Substitutions in a minibinder for a GINS family protein

A leucine with lysines close on either side marks a mostly helical site on the target, a DNA replication complex GINS family protein from Thermoprotei.

Target sequence: MSYSEILKVFEAELESDKLQVIDFTFYTKSREYLSKLLKKASEASSDVEKSLYLKEAKLVSTLLEKIFLLRMSKMLDMLFRGEVEKAEKNLAKEEVEFMKYLSNFLERLRTVESSKTVKPPGKLMGLLVRFKKPYSRLILENGSVMGPFHTGDIAYLPRKNAVELSKNDIVDIIA

Starting minibinder, 79 residues: SSREVRRLFRELRELIEELREQARRKTFSRELVDEVLDVVDELFELVKDGDLGDLSEFHLIYQEVVRAYREWKAAKKAA

The two are predicted to dock like this:
């Protein structure tokens, strides 16, 4: 990874309205280059050379931010058009992770969150638990979301989830 | 402003040429190097949140500054 290679990525993204293909490890390699520049600055024998390395590090950092923002604008446009899968092959690792988060959030907005199934009379379908540890959101088999939970919270969970969390020492089964 | 950005680009290109001329004539001034670095900083502050084309051009000229300085330094060391 070099300054010229990063700049070429920026220019390609700027010159096209289409999301460009970049290496999956682009941001990782670019940040390794930044670390190399900072090390060279710390080892520099003169104030001018130290200043040049520090300036380059600042410039590359700013350039990476602009690259991400340009690409983000294009990725969001593709998301609005339902083209997320078309975009994924063009993305770096961090961009794939970001798009997954966004896609999951948008899917939750389209679906009815947390609804209780009407139970037949006389049949119990869950267990009452007390949380021993904080726990993040729990996605149930029916697509419902419960949580997040804090230590001491009491919840009525499906039997499968209650048993699994109890086995992992996250909850105590009360009833 | 756009006019101020254009003026600073022109000034920086002139300073780069002065670095190369000092290297050729073997007459070295630290004040010139300091002036180059000051103009680089001033120009960057104007382009970093401005027009992206100007930002791209700035990155190209910065690489020219580094090359010119290294030629200047190599010439000074050999003198």
């Amino acid at each position: 990874m070099s300054y010229s290679e990063i700049l070429k990525v920026f220019e390609a993204e700027l010159e096209s309205d289409k999301l460009q293909v970049i290496d999956f490890t682009f941001y990782t390699k670019s940040r390794e280059y930044l670390s190399k520049l900072l090390k060279k600055a710390s080892e520099a024998s003169s104030d001018v050379e130290k200043s040049l390395y520090l300036k380059e590090a600042k410039l590359v950092s700013t350039l990476l931010e602009k690259i991400f923002l340009l690409r983000m604008s294009k990725m969001l446009d593709m998301l609005f058009r339902g083209e997320v899968e078309k975009a994924e092959k063009n993305l770096a690792k961090e961009e794939v992770e970001f798009m997954k988060y966004l896609s999951n959030f948008l899917e939750r907005l389209r679906t009815v969150e947390s609804s209780k199934t009407v139970k037949p009379p006389g049949k119990l379908m869950g267990l009452l638990v007390r949380f021993k540890k904080p726990y993040s959101r729990l996605i149930l088999e029916n697509g419902s979301v419960m949580g997040p939970f804090h230590t001491g919270d009491i919840a009525y969970l499906p039997r499968k989830n209650a048993v699994e969390l109890s086995k992992n020492d996250i909850v105590d089964i009360i009833a | 402003s756009s006019r101020e950005v254009r003026r600073l680009f022109r000034e920086l290109r002139e300073l780069i040429e002065e670095l190369r001329e000092q290297a050729r004539r073997k007459t070295f001034s630290r004040e010139l190097v300091d002036e180059v670095l000051d103009v680089v900083d001033e120009l960057f502050e104007l382009v970093k949140d401005g027009d992206l084309g100007d930002l791209s051009e700035f990155h190209l000229i910065y690489q020219e500054v580094v090359r010119a300085y290294r030629e200047w330094k190599a010439a000074k060391k050999a003198a």

Every structure and outcome here is a computed prediction, unconfirmed by experiment. Substitutions are always in the binder, and each mutant is made from, and compared with, the best design so far.

1. Problem: Binder F44, in helix 2, rests against target K58, L59 and T62, while binder F58, in helix 3, also meets L59. If the binder carried F44L/F58K, would binding get stronger? Solution: No, it is predicted to weaken greatly. No reliable bound structure emerges. Losing two rings and placing a charge beside target L59 probably spoils a hydrophobic patch, though neither substitution can be blamed alone.

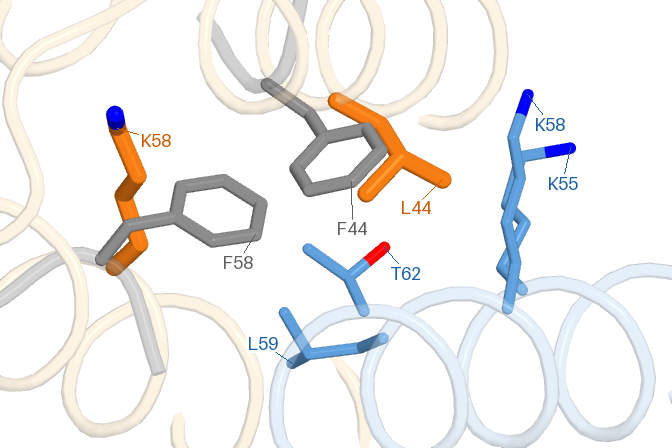
F44L/F58K near target K55, K58, L59 and T62, with old side chains gray, new ones orange and target residues blue. In every panel, a dashed line is a polar contact in that particular model; the text counts only contacts that most of the models share.

2. Problem: Binder H59, in helix 3, hydrogen-bonds to target Y3 and touches L7, L59 and L63, while binder F44 covers target K58, L59 and T62. Is F44V/H59Y harmful or helpful? Solution: Very harmful, the prediction says. The valine reaches only target L59, and the tyrosine only Y3 and S4. Contacts shift elsewhere too, suggesting that a smaller side chain at one spot and a larger one at another reseat the binder.

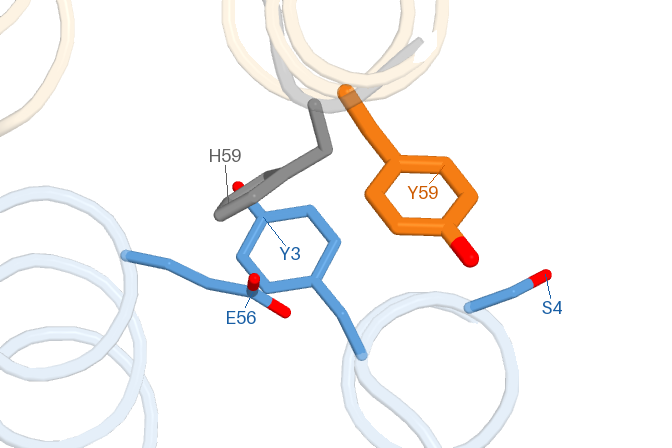
H59Y near target Y3, S4 and E56, with the old binder laid onto the new pose.

3. Problem: Binder D38, in helix 2, has no lasting target contact, and L52, in helix 3, touches target F10, L14 and L70. Would D38A/L52D lose grip? Solution: No, its modelled grip tightens, and both substitutions are carried forward. D52 still touches target F10 and L14 but leaves L70, and salt bridges to target K58 and K66 disappear elsewhere. These contacts do not explain the gain.

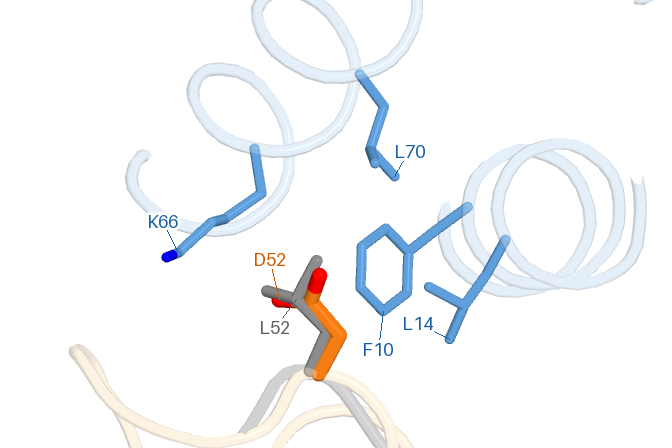
L52D beside target F10, L14, K66 and L70.

4. Problem: Binder R30, in helix 2, grazes target V48, and binder D49, in a loop, now has no steady partner on the target. Would R30Y/D49M strengthen binding? Solution: No, predicted binding weakens instead. Neither new side chain holds a target contact, so the cause is unclear. Exposing hydrophobic groups where charges sat may contribute.

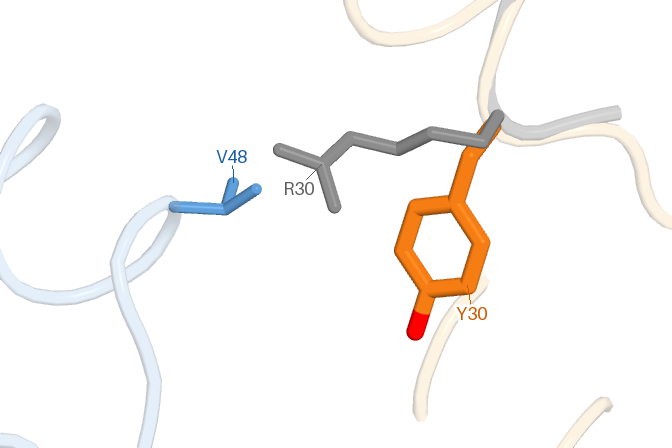
R30Y with target V48.

5. Problem: Binder D52 lies against target F10 and L14, while the binder's loop residue D49 makes no lasting contact. Is D49K/D52Y harmful or helpful? Solution: Severely harmful, as computed. The binder cannot be placed with confidence. Tyrosine may be too bulky where leucine and aspartate fit, but the loop's charge reversal could also matter.

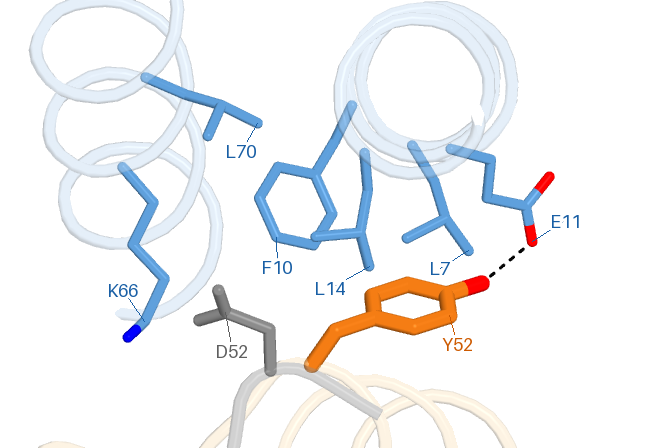
D52Y among target L7, F10, E11, L14, K66 and L70.

6. Problem: Binder L37, in helix 2, leans on target K55. If the L37E mutant were made, would it lose grip? Solution: Yes, its predicted grip loosens sharply. E37 hydrogen-bonds to target S51 instead of pairing with the lysine. This spot, near target V48 and L52, seems to prefer a hydrophobic side chain that can lie along the lysine's carbon stem.

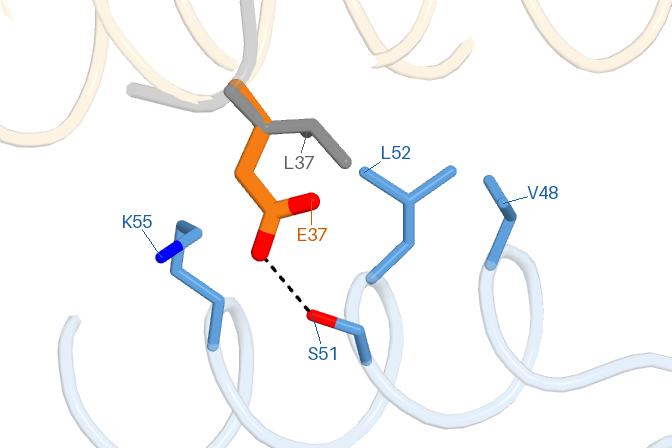
L37E near target V48, S51, L52 and K55.

7. Problem: Binder D41, in helix 2, forms a salt bridge with target K55. If the binder carried D41V, would binding get stronger? Solution: No, it is expected to become far weaker. No dependable complex is predicted. Valine cannot pair with a charge, so the bridge is probably an anchor, although valine's poor fit in helices may add to the loss.

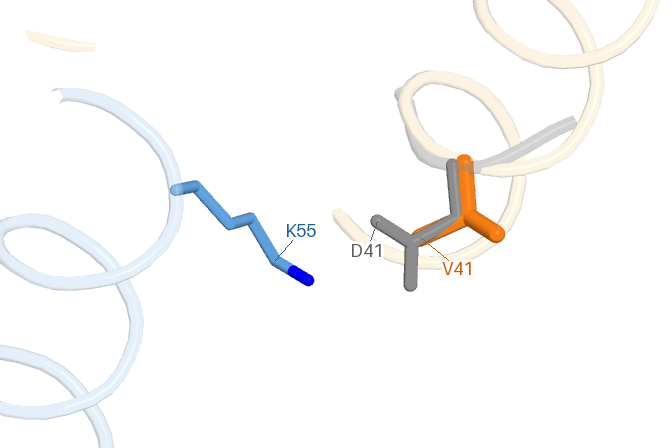
D41V with target K55.

8. Problem: Binder F58 presses against target L59. Is F58N harmful or helpful? Solution: Very harmful, according to the prediction. N58 still touches that leucine, but a small polar amide presumably buries it much less effectively than a phenyl ring. Keeping a contact need not preserve its value.

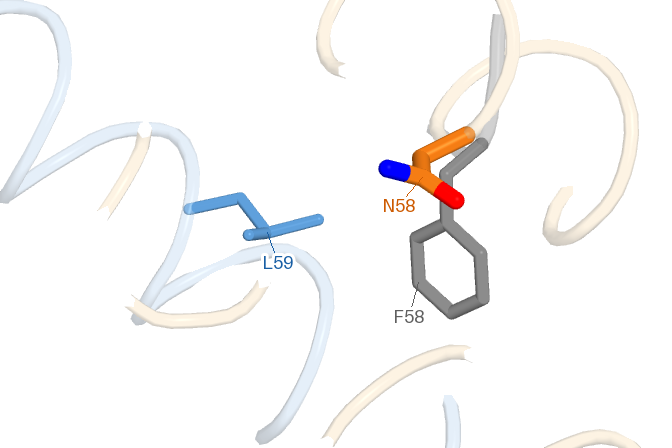
F58N beside target L59, with the old binder laid onto the new pose.

9. Problem: Binder F44 now touches target L59 and T62, sharing the leucine with binder F58. Would F44N/F58L lose grip? Solution: Yes, its computed grip loosens greatly. There is no trustworthy arrangement to inspect. Position 58 stays hydrophobic, but that apparently is not enough when both rings are gone and position 44 turns polar.

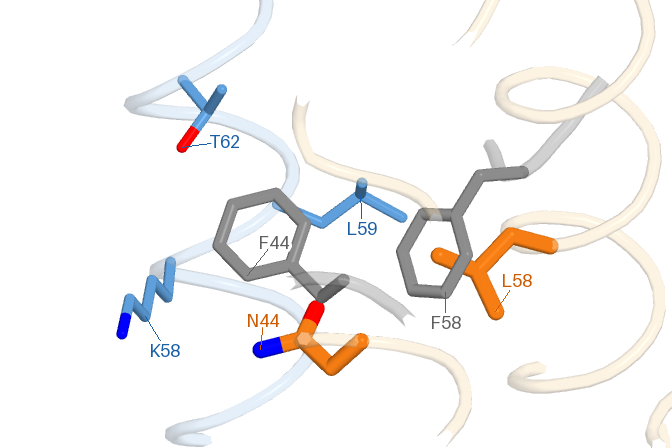
F44N/F58L near target K58, L59 and T62.

10. Problem: Binder R70, in helix 3, forms a salt bridge with target E49 and a hydrogen bond with Y53, while binder F44 meets target L59 and T62. Would F44Y/R70M strengthen binding? Solution: Yes, predicted binding gets stronger, making this the best design so far. Y44 stays on target L59, and M70 lies against target E49 and Y53. Among other shifts, binder Y69 gains a hydrogen bond to target S46, while binder Q63 loses one to target S4. Retaining a ring probably preserves the hydrophobic patch, but either substitution could supply the gain.

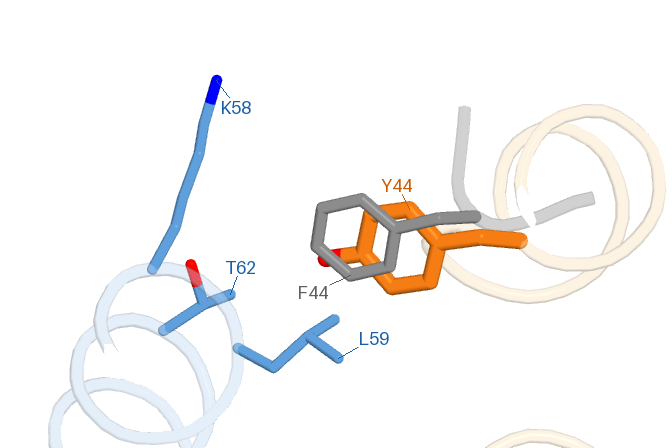
F44Y near target K58, L59 and T62.

11. Problem: Binder Y44 touches target L59, and binder H59 sits among target Y3, L7, L59 and L63. Is Y44E/H59E harmful or helpful? Solution: Strongly harmful, as modelled. E44 forms salt bridges with target K55 and K58 but leaves L59, while binder E59 keeps the histidine's contacts. The new bridges probably cannot repay the cost of losing a ring and burying a charge among leucines.

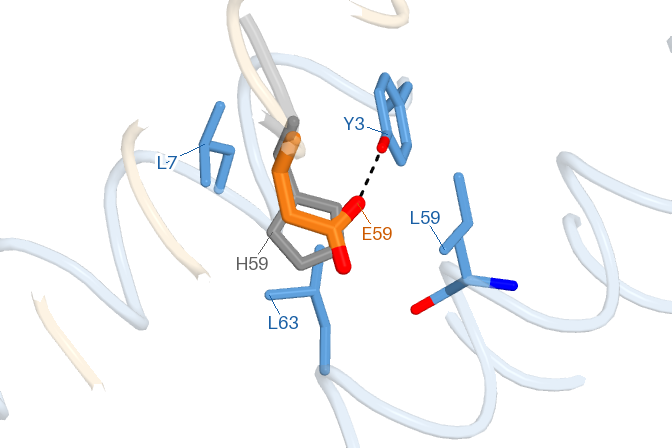
H59E among target Y3, L7, L59 and L63.

12. Problem: Binder Y62, in helix 3, hydrogen-bonds to the backbone of target L52 and contacts L52, K55, E56 and L59, the last shared with binder Y44. Would Y44L/Y62W lose grip? Solution: Yes, a much looser grip is predicted. L44 still reaches target L59. W62 keeps its neighbours and adds target Y3, but trades the backbone hydrogen bond for one to target E56. That trade, the extra bulk or the missing ring at 44 could each be responsible.

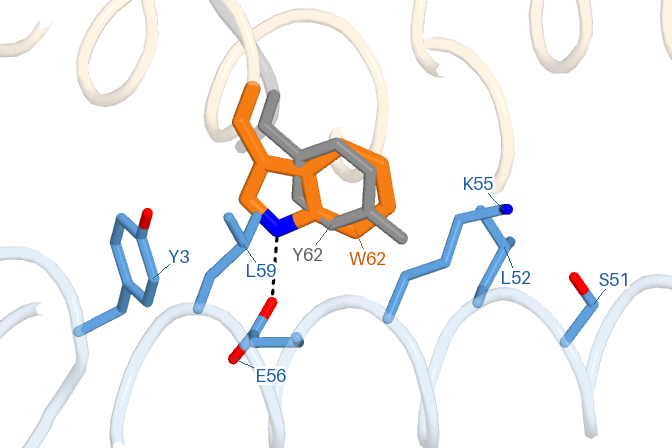
Y62W among target Y3, S51, L52, K55, E56 and L59.

13. Problem: In binder helix 3, L60 contacts target L7 and V66 brushes target E56. If the binder carried L60M/V66R, would binding get stronger? Solution: No, predicted binding stays about the same, and the pair is not kept. R66 gains a salt bridge to target E56 and touches Y53, while M60 only skims target L7 and E11. A gain and a loss may cancel, or both may matter little.

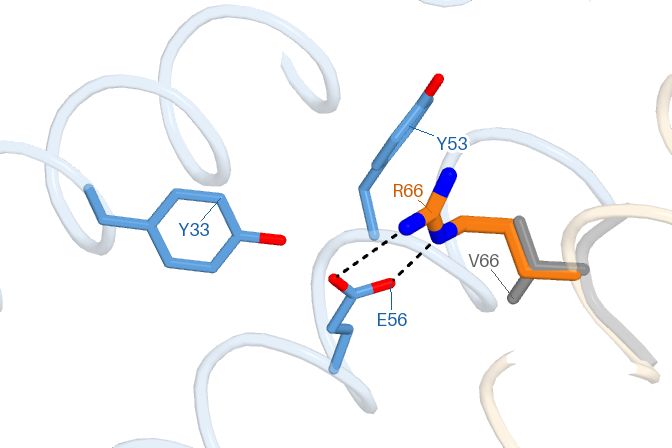
V66R near target Y33, Y53 and E56.

14. Problem: Binder Y62 nestles among target L52, K55, E56 and L59, whereas binder K77, late in helix 3, has no lasting contact. Is Y62E/K77F harmful or helpful? Solution: Very harmful, by prediction. No convincing bound structure forms. Replacing a well-packed ring with an acid near target E56 is the likelier cause, though it is not tested alone.

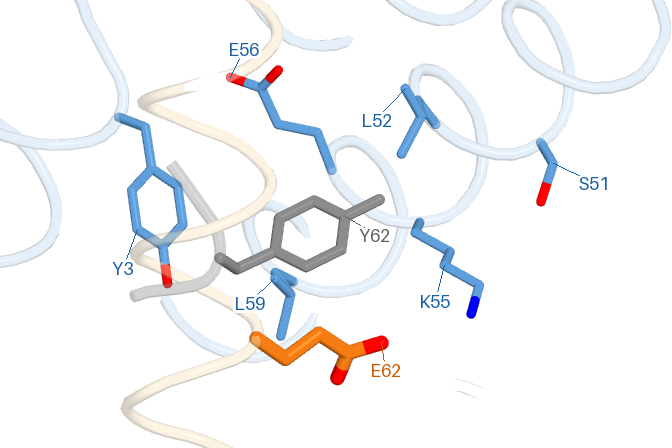
Y62E among target Y3, S51, L52, K55, E56 and L59.

15. Problem: Binder H59 hydrogen-bonds to target Y3 and touches L7, L59 and L63. If the H59A mutant were made, would it lose grip? Solution: No, its predicted grip tightens, and the substitution is kept. A59 touches target L7 and hydrogen-bonds to Y3 through its own backbone. Binder Y44 gains hydrogen bonds to target T62 and the backbone of K58, although some contacts with target S46 and E49 vanish. A small, helix-friendly side chain may let the binder settle more snugly.

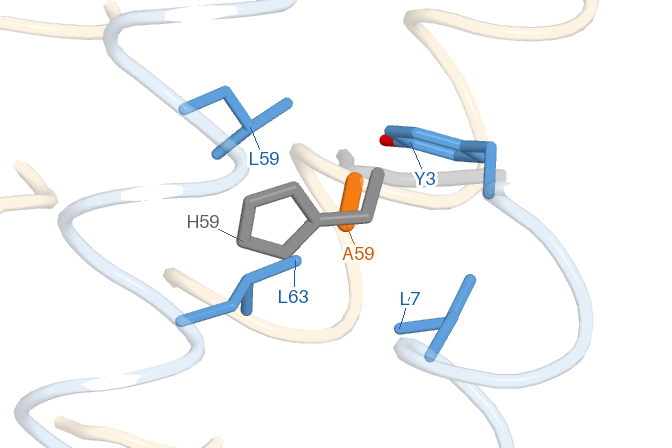
H59A among target Y3, L7, L59 and L63.

The best design overall carries D38A/F44Y/L52D/H59A/R70M. It is predicted to bind far better than the start, with a confidently modelled interface.

Final sequence: SSREVRRLFRELRELIEELREQARRKTFSRELVDEVLAVVDELYELVKDGDDGDLSEFALIYQEVVRAYMEWKAAKKAA

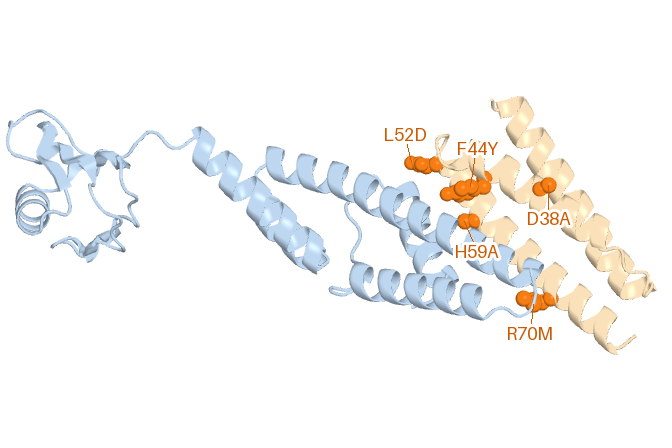
The final complex, with the target pale blue, the binder pale orange and side chains that differ from the start as orange spheres.

What does this target want from a binder? The predictions favor aromatic rings around target L59: tyrosine or phenylalanine at binder position 44, phenylalanine at 58, and tyrosine at 62, which also bonds to the target's backbone. Of these, only position 58 is tested alone. Target K55 is best met by both a hydrophobic side chain at 37 and an acid at 41. Near target Y3 and L7, small alanine is preferred to histidine at 59.

Aspartate suits binder position 52, where it ends up paired with target K66, though its benefit is never separated from that of D38A. Binder V33, L55, S56, L60, Q63, Y69 and K73 complete the interface. The predictions discourage removing the rings, charging position 37 or dropping the acid at 41, and paired substitutions also warn against tyrosine at 52 or 59 and glutamate at 59. They do not favor new salt bridges bought at the expense of hydrophobic packing.